# Fitting a minibinder to the helical surface of DinB

A proline set within a helix marks this site on the damage-inducible protein DinB from Mucilaginibacter. Its ring offers a small, rigid, nonpolar surface to an 80-residue minibinder.

Target sequence: MENNQIKQQVNHAVEGFTSSASILNHWQGHRRLTRLVIEAFPEEELFNYAIGGMRPFAVMVHEMISIADAGIQDLFHNTSTPLAELSHHSGKCFACTKEEVLNLWDDVTHKIDTLWPLVPQQRFHEMMLAFGKFEGITSDLVLYWIDNEIHHRGQGYVYLRSLEIEPPAFWARY

Starting binder: MSELAKKMIDKLAKAILAKLKAAGVSSMSYEQAFDIADVYLDSFGKDGKEQSDEEIDAQAQKLVDAILEHKDYLGLDDDN

Co-folded model of the target and the binder:
């Protein structure tokens, strides 16, 4: 009885406005554009340039990588990586060159592309506790991961403009 | 769903199953492989677009690598 009610609700939601495949397509488009922004930074400025007490863009990129990597793993495994474990408090360098940053970015993109199709479709409609702290519908929390990347890419645009570097067109994700 | 889309999803699903079988895993059903292939191709806007055998093989290999890495979690038994 209860399983049928859940299946009916999931089927109704799947017949709605969007799908998990459409959300992944959206995320991948944004990730391609964010990658172009990373590429546009000269290496020195990627790691060291900052405005107004904000972080260097490389630090923002590491946050984006960390959230997306933990997010896709937790989505696939139905787990919750504690927020404190996402931070780089260990002090270890995750990337020392622009090439290494881009490789880490691409590693996460690959994980997203290959694990997303393996996630049970019902899971996107279930409650999730993201990073041990943020409770919500799984599909809404996935949107937070995407929003975080778009937000920080916007900060990267400001950095590039302040360095008099032309950033990629904001519509180039199409 | 168009006939071309079904054909490409079917080809990818069969390639996934063939590669899994070659690795000693025959427990994934065609329906599971079809659903995986459907989501994968649709997510890149490739649904209904003809793809070469080489493209299908590369896509299948990427998916199979991930499936085999997580075989136990996915409940896929070895043929042994």
């Amino acid at each position: 009885m209860e399983n049928n009610q859940i299946k009916q609700q999931v089927n109704h939601a799947v017949e709605g406005f969007t799908s998990s495949a459409s959300i992944l397509n959206h995320w991948q488009g944004h990730r391609r554009l964010t990658r172009l922004v990373i590429e546009a930074f000269p290496e020195e400025e990627l790691f060291n340039y900052a405005i107004g007490g904000m972080r260097p863009f490389a630090v923002m990129v590491h946050e984006m990588i960390s959230i997306a990597d933990a997010g896709i793993q937790d989505l696939f495994h139905n787990t919750s990586t504690p927020l404190a474990e996402l931070s780089h408090h260990s002090g270890k360098c995750f990337a020392c060159t622009k090439e290494e940053v881009l490789n880490l970015w691409d590693d996460v993109t690959h994980k997203i592309d290959t694990l997303w199709p393996l996630v049970p479709q019902q899971r996107f409609h279930e409650m999730m506790l993201a990073f041990g702290k943020f409770e919500g519908i799984t599909s809404d929390l996935v949107l937070y991961w995407i929003d975080n990347e778009i937000h920080h890419r916007g900060q990267g645009y400001v950095y590039l403009r302040s360095l008099e570097i032309e950033p990629p067109a904001f519509w180039a994700r199409y | 769903m168009s006939e071309l889309a079904k054909k490409m999803i079917d080809k990818l699903a069969k390639a996934i199953l063939a590669k899994l079988k070659a690795a000693g895993v025959s427990s994934m059903s065609y329906e599971q492989a079809f659903d995986i292939a459907d989501v994968y191709l649709d997510s890149f806007g490739k649904d209904g677009k003809e793809q070469s055998d080489e493209e299908i093989d590369a896509q299948a290999q990427k998916l199979v690598d991930a499936i085999l890495e997580h075989k136990d979690y996915l409940g896929l038994d070895d043929d042994n």

That proline, the target's P117, meets binder residues V39 and Y40 from helix 2 and L63 from helix 3. Helix 2 also reaches the target's A21, L24, D113 and L118, while helix 3 extends from the target's H110 to its F76 and H77.

All structures and outcomes here are computed rather than measured, with each mutation's effect inferred from a predicted complex. Every mutant is built on the running best and compared with it.

## Mutant 1: Y40V

If Y40V is engineered into this binder, the target is predicted to find it a much unchanged partner. Valine rests against the target's P117 as tyrosine does, suggesting that this contact needs no aromatic ring. Y40 stays.

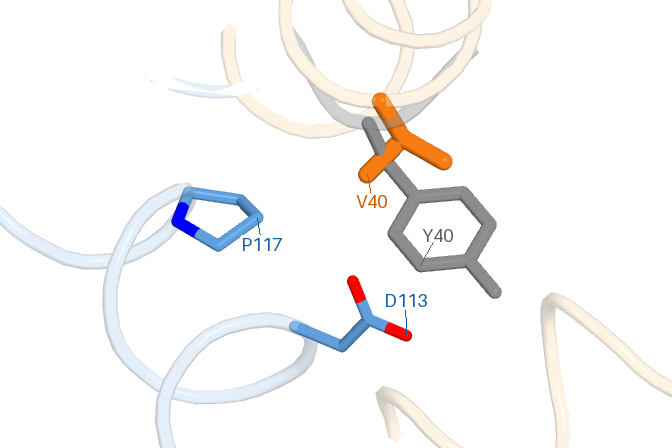
Y40V beside target residues D113 and P117, with the old side chain gray, the new one orange and the target's residues blue. Here and below, any dashes link polar atoms that lie close in one sampled model; some don't hold up in repeat predictions, and the text doesn't count them.

## Mutant 2: L63H

The L63H variant's affinity is estimated to be far lower than that of the running best. Leucine covers the target's P117, whereas histidine yields no reliable complex. A polar ring probably suits the proline less well than a hydrocarbon side chain does.

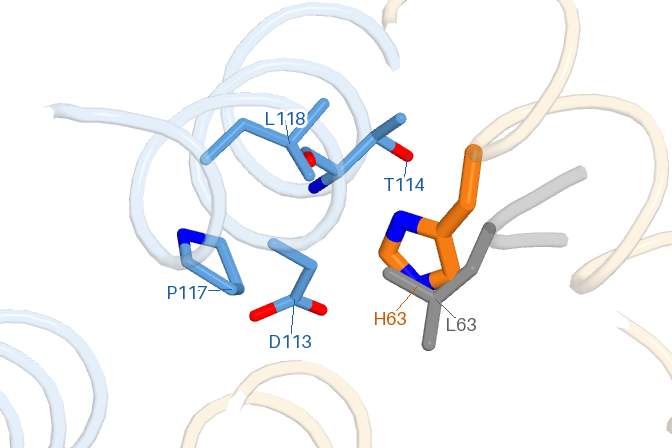
L63H with target residues D113, T114, P117 and L118.

## Mutant 3: D47K

With D47K, the binder's modelled hold on the target tightens. Neither residue at this loop position keeps up any contact with the target, so contacts do not explain the gain. The charge reversal might act at a distance. D47K is carried forward.

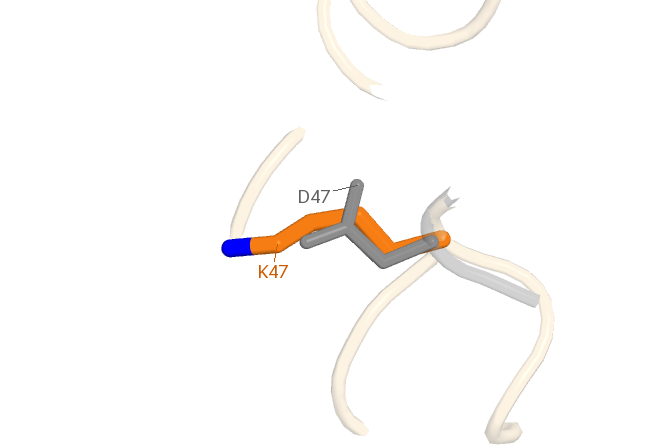
D47K, with no target residue near enough to draw.

## Mutant 4: S43Y, L63I, I67R

Per the model, binding after S43Y, L63I and I67R moves sharply downward. The original residues touch the target's L24, P117 and L118 respectively, and the mutant cannot be placed with confidence. Crowding by tyrosine or a charge beside leucine could be responsible, but the effects cannot be separated.

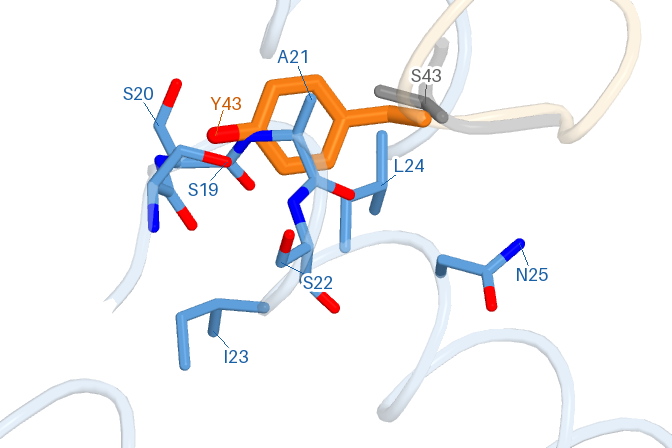
S43Y overlaid on the earlier pose, with target residues S19 through N25.

## Mutant 5: F44K

The predicted consequence of F44K is greatly weakened binding. Phenylalanine on helix 2 lies against the target's Q28 and D113, and with lysine no dependable arrangement emerges. In this sequence background, the new charge apparently fails to make up for the lost ring.

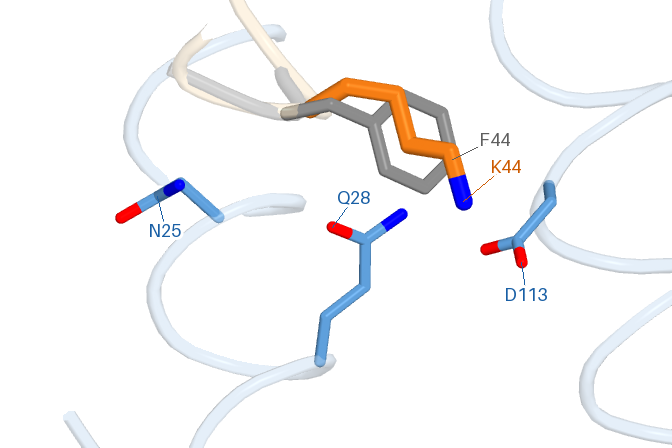
F44K overlaid on the earlier pose, with target residues N25, Q28 and D113.

## Mutant 6: S43N

Grafting S43N onto the running best greatly loosens its computed grip. Serine touches the target's L24 and makes a backbone hydrogen bond to N25. Asparagine keeps L24, reaches Q28 and hydrogen-bonds to D113, but binder L63 and A66 lose the target's P117 and T114. The larger side chain may gain its bond at the expense of helix 3 packing.

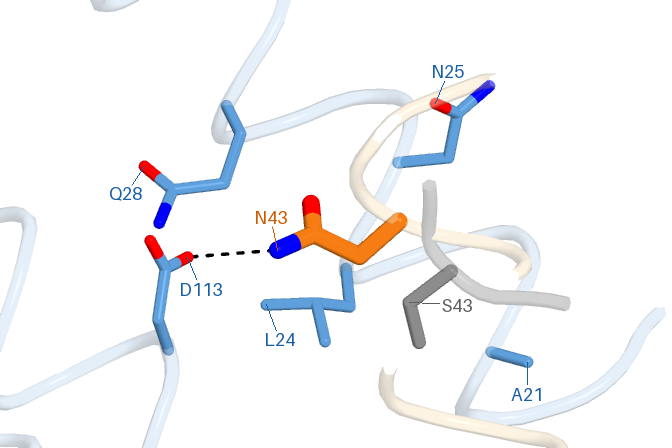
S43N with target residues A21, L24, N25, Q28 and D113.

## Mutant 7: Q32K, H70N, D77K

If Q32K, H70N and D77K are introduced together, the target is expected to find the binder a tighter partner. Asparagine takes over histidine's contact with the target's F76, while binder positions 32, in helix 2, and 77, in a loop, make no lasting contact before or after. The binder becomes more positive, but the contacts reveal no cause. All three mutations are carried forward.

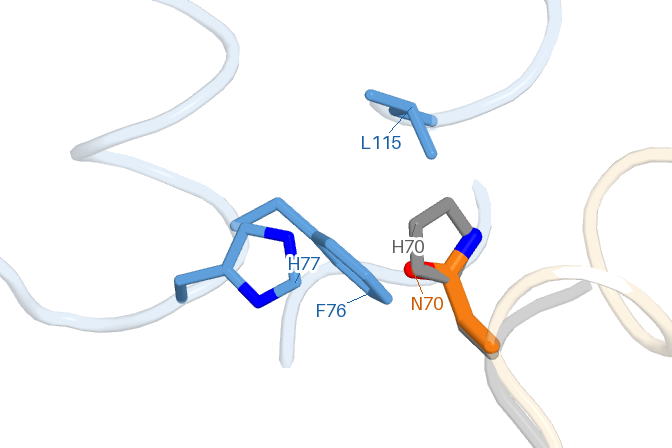
H70N with target residues F76, H77 and L115.

## Mutant 8: F44K

On this updated background, the F44K variant's affinity is estimated to be higher than that of the running best. Where phenylalanine only leans on the target's D113, lysine forms a salt bridge, pairing opposite charges. Binder K62 also gains a bridge to D113, and binder V39 picks up the target's A21.

F44K is kept. The same mutation fares badly in mutant 5, so its value appears to depend on one or more of Q32K, H70N and D77K.

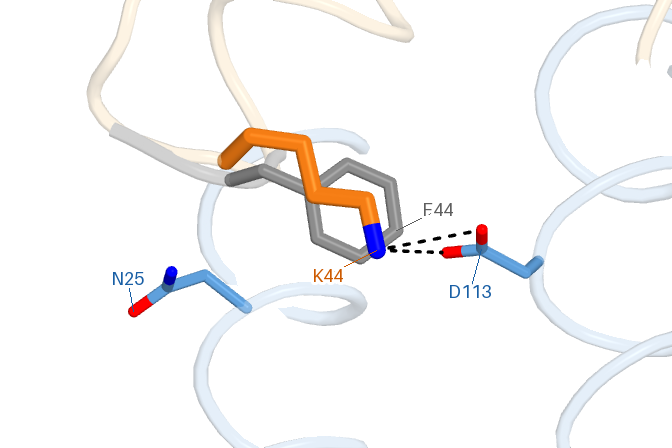
F44K with target residues N25 and D113.

## Mutant 9: L63E

With L63E, the binder's predicted hold loosens drastically. Leucine's contact with the target's P117 gives way to an uncertain placement of the whole binder. Burying a carboxylate against proline is likely costly, and together with L63H this suggests a need for nonpolar character here.

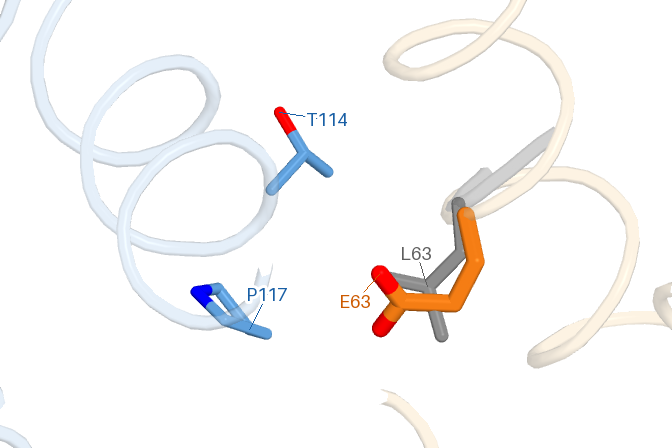
L63E overlaid on the earlier pose, with target residues T114 and P117.

## Mutant 10: D42E, S43G, N70H

Per the model, binding after D42E, S43G and N70H moves neither clearly up nor down. Glutamate keeps the target's A21 and adds a backbone hydrogen bond to N25, glycine only grazes the surface, and histidine still meets the target's F76.

Binder Y40 gains contact with the target's D113, while binder K62 loses its salt bridge and L63 and A66 lose their packing. Gains and losses may cancel, and the running best stands.

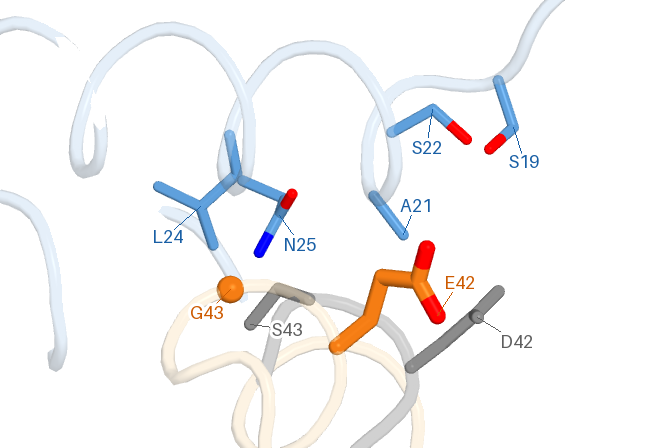
S43G and D42E with target residues S19, A21, S22, L24 and N25.

## Mutant 11: K44V

The expected consequence of K44V is weakened binding. Short, uncharged valine merely brushes the target's N25. Both salt bridges to the target's D113 vanish, including the one from binder K62, which suggests that the two lysines work together.

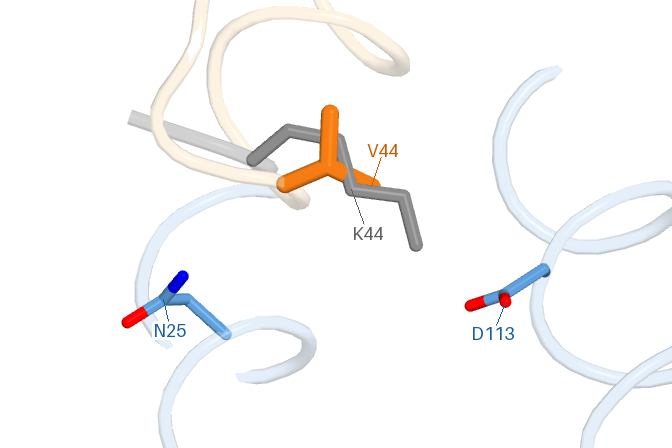
K44V with target residues N25 and D113.

## Mutant 12: L74K

Grafting L74K onto the running best severely loosens its modelled grip. Leucine on helix 3 sits against the target's F76, but lysine finds no stable partner and the binder docks differently. The hydrophobic pairing may anchor this end of the helix.

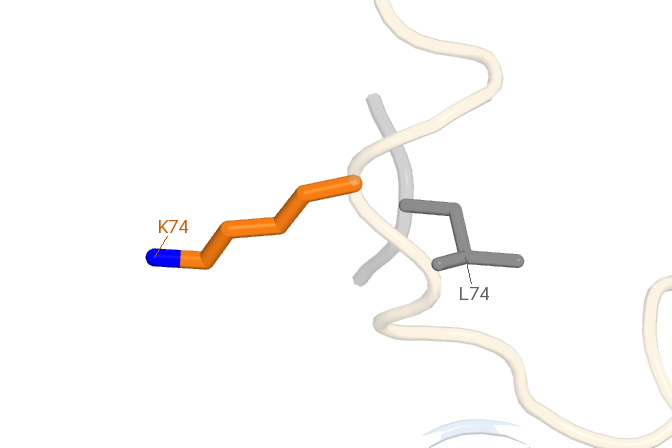
L74K with the two binders superposed and no target residue near enough to draw.

## Mutant 13: K44Y, K62R, L76D

If K44Y, K62R and L76D are built into the binder, the target is predicted to find it a much looser partner. The binder shifts, with tyrosine meeting the target's H77 and arginine left without a consistent contact. Binder loop position 76 is unengaged either way. Losing both bridges to the target's D113 is a plausible cause, though no mutation is isolated.

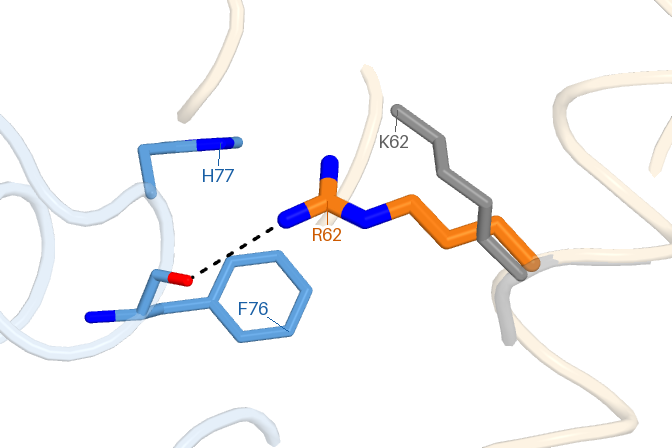
K62R with the two binders superposed, alongside target residues F76 and H77.

## Mutant 14: D42I, S43N, K62Y

The affinity of the D42I, S43N and K62Y variant is estimated to be far below that of the running best. The replaced residues engage the target's A21, L24, N25, H110 and D113, and the mutant has no convincing docked position. S43N alone does poorly on an earlier background, but removing lysine's salt bridge or changing D42 may also contribute.

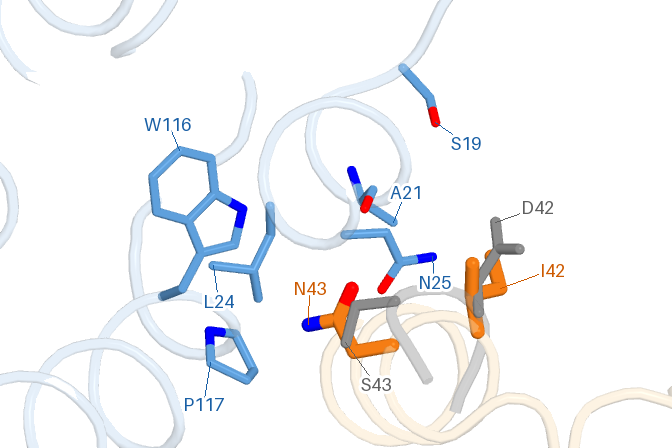
S43N and D42I with target residues including A21, L24, N25 and P117.

## Mutant 15: Y40N

With Y40N, the binder's computed hold loosens greatly. Tyrosine lies on the target's P117, while asparagine leaves the complex poorly defined. Since valine is tolerated in mutant 1, the trouble is more likely the amide's polarity than its smaller size.

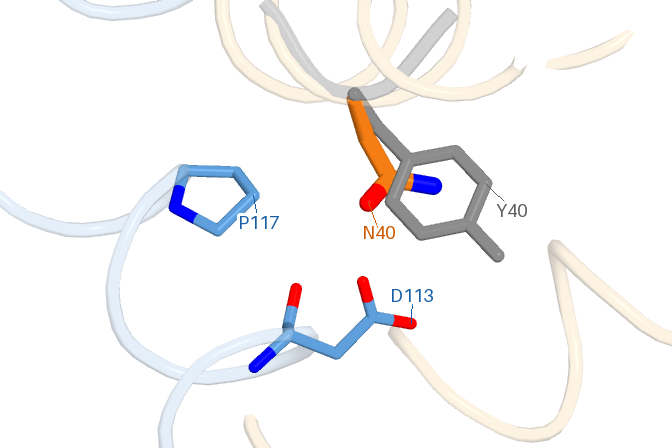
Y40N overlaid on the earlier pose, with target residues D113 and P117.

## Mutant 16: I36L

Per the model, binding after I36L moves downward. Isoleucine on helix 2 meets the target's L118, whereas leucine meets P117. Binder L63 loses that proline, and binder K62 gains the target's T114. Because the two side chains are isomers, branching seems to matter here as well as hydrophobicity.

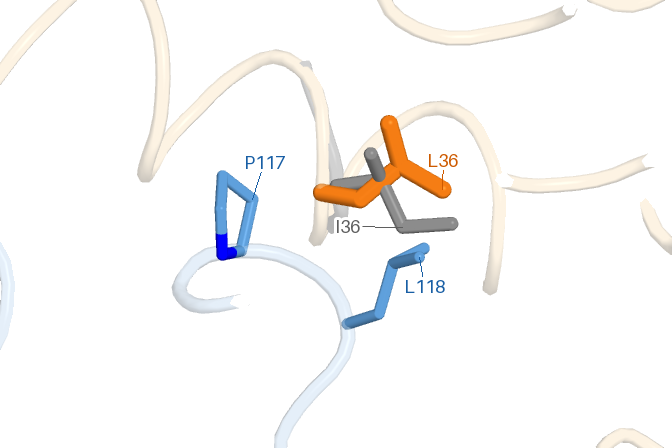
I36L with target residues P117 and L118.

## Mutant 17: L74A

The predicted consequence of L74A is much weaker binding. Alanine does not maintain leucine's contact with the target's F76, and the binder settles differently. Taken with L74K, this implies that the position needs both reach and nonpolar character.

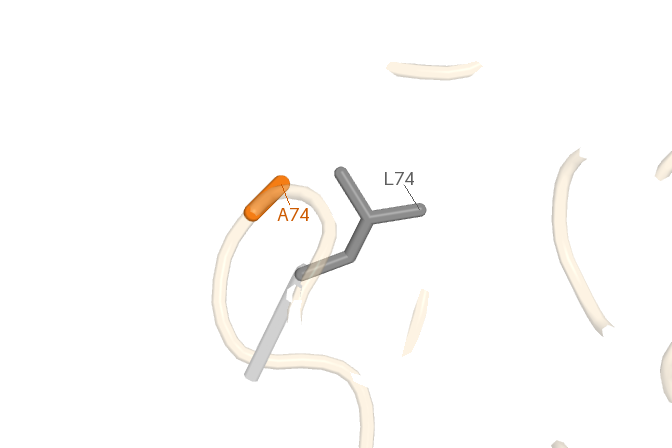
L74A with the two binders superposed and no target residue near enough to draw.

## Mutant 18: I36R, K44R, L74F

Grafting I36R, K44R and L74F onto the running best sharply loosens its expected grip. Contacts with the target's L118, D113 and F76 are all altered at once, and no trustworthy complex results. Arginine beside leucine is a chemical mismatch, but the two conservative changes add bulk and may share the blame.

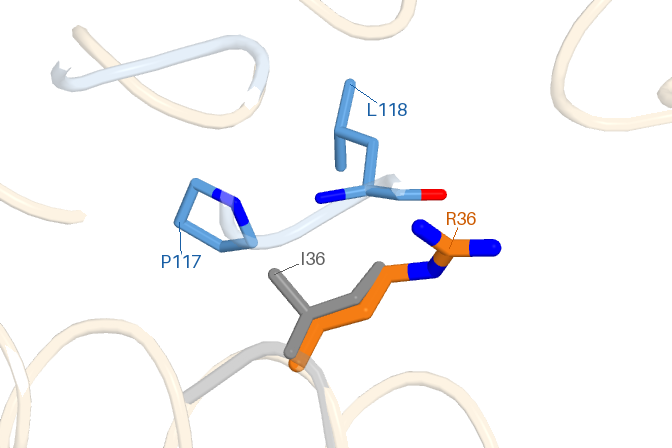
I36R overlaid on the earlier pose, with target residues P117 and L118.

## What this target wants from a binder

The overall best is mutant 8, which carries Q32K, F44K, D47K, H70N and D77K and is predicted to bind far better than the start.

Final binder: MSELAKKMIDKLAKAILAKLKAAGVSSMSYEKAFDIADVYLDSKGKKGKEQSDEEIDAQAQKLVDAILENKDYLGLKDDN

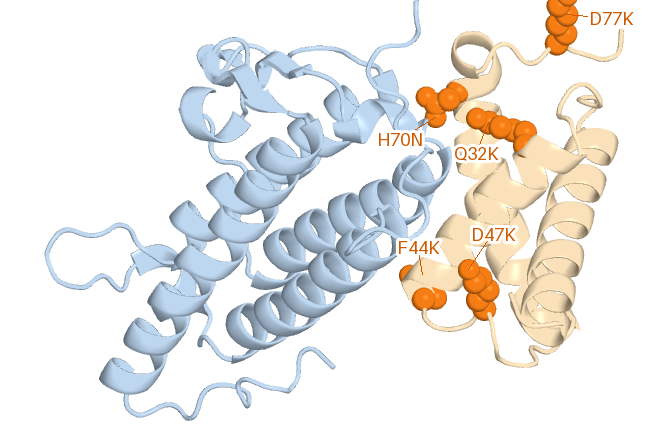
The final complex, with the target pale blue, the binder pale orange and the side chains that differ from the start as orange spheres.

The predictions favor a nonpolar center, with binder V39, Y40 and L63 around the target's P117, and binder I36 and I67 on its L118. Valine can serve at position 40, while isoleucine is preferred to leucine at 36. Binder L74 should cover the target's F76. Beside it, binder Y73, which is never varied, hydrogen-bonds to the target's R123 and to the backbone of F76 and H77.

They also favor a small residue at binder position 43, facing the target's A21, L24 and N25, and lysines at 44 and 62 paired with its D113. K44 helps only on the background containing K32, N70 and K77. Extra positive charge away from the interface accompanies predicted gains, for reasons the contacts leave open.

The changes to avoid, by these predictions, are polar or charged residues at binder position 63, asparagine at 40 or 43, a short or charged side chain at 74, and removal of K44 once its salt bridge is established.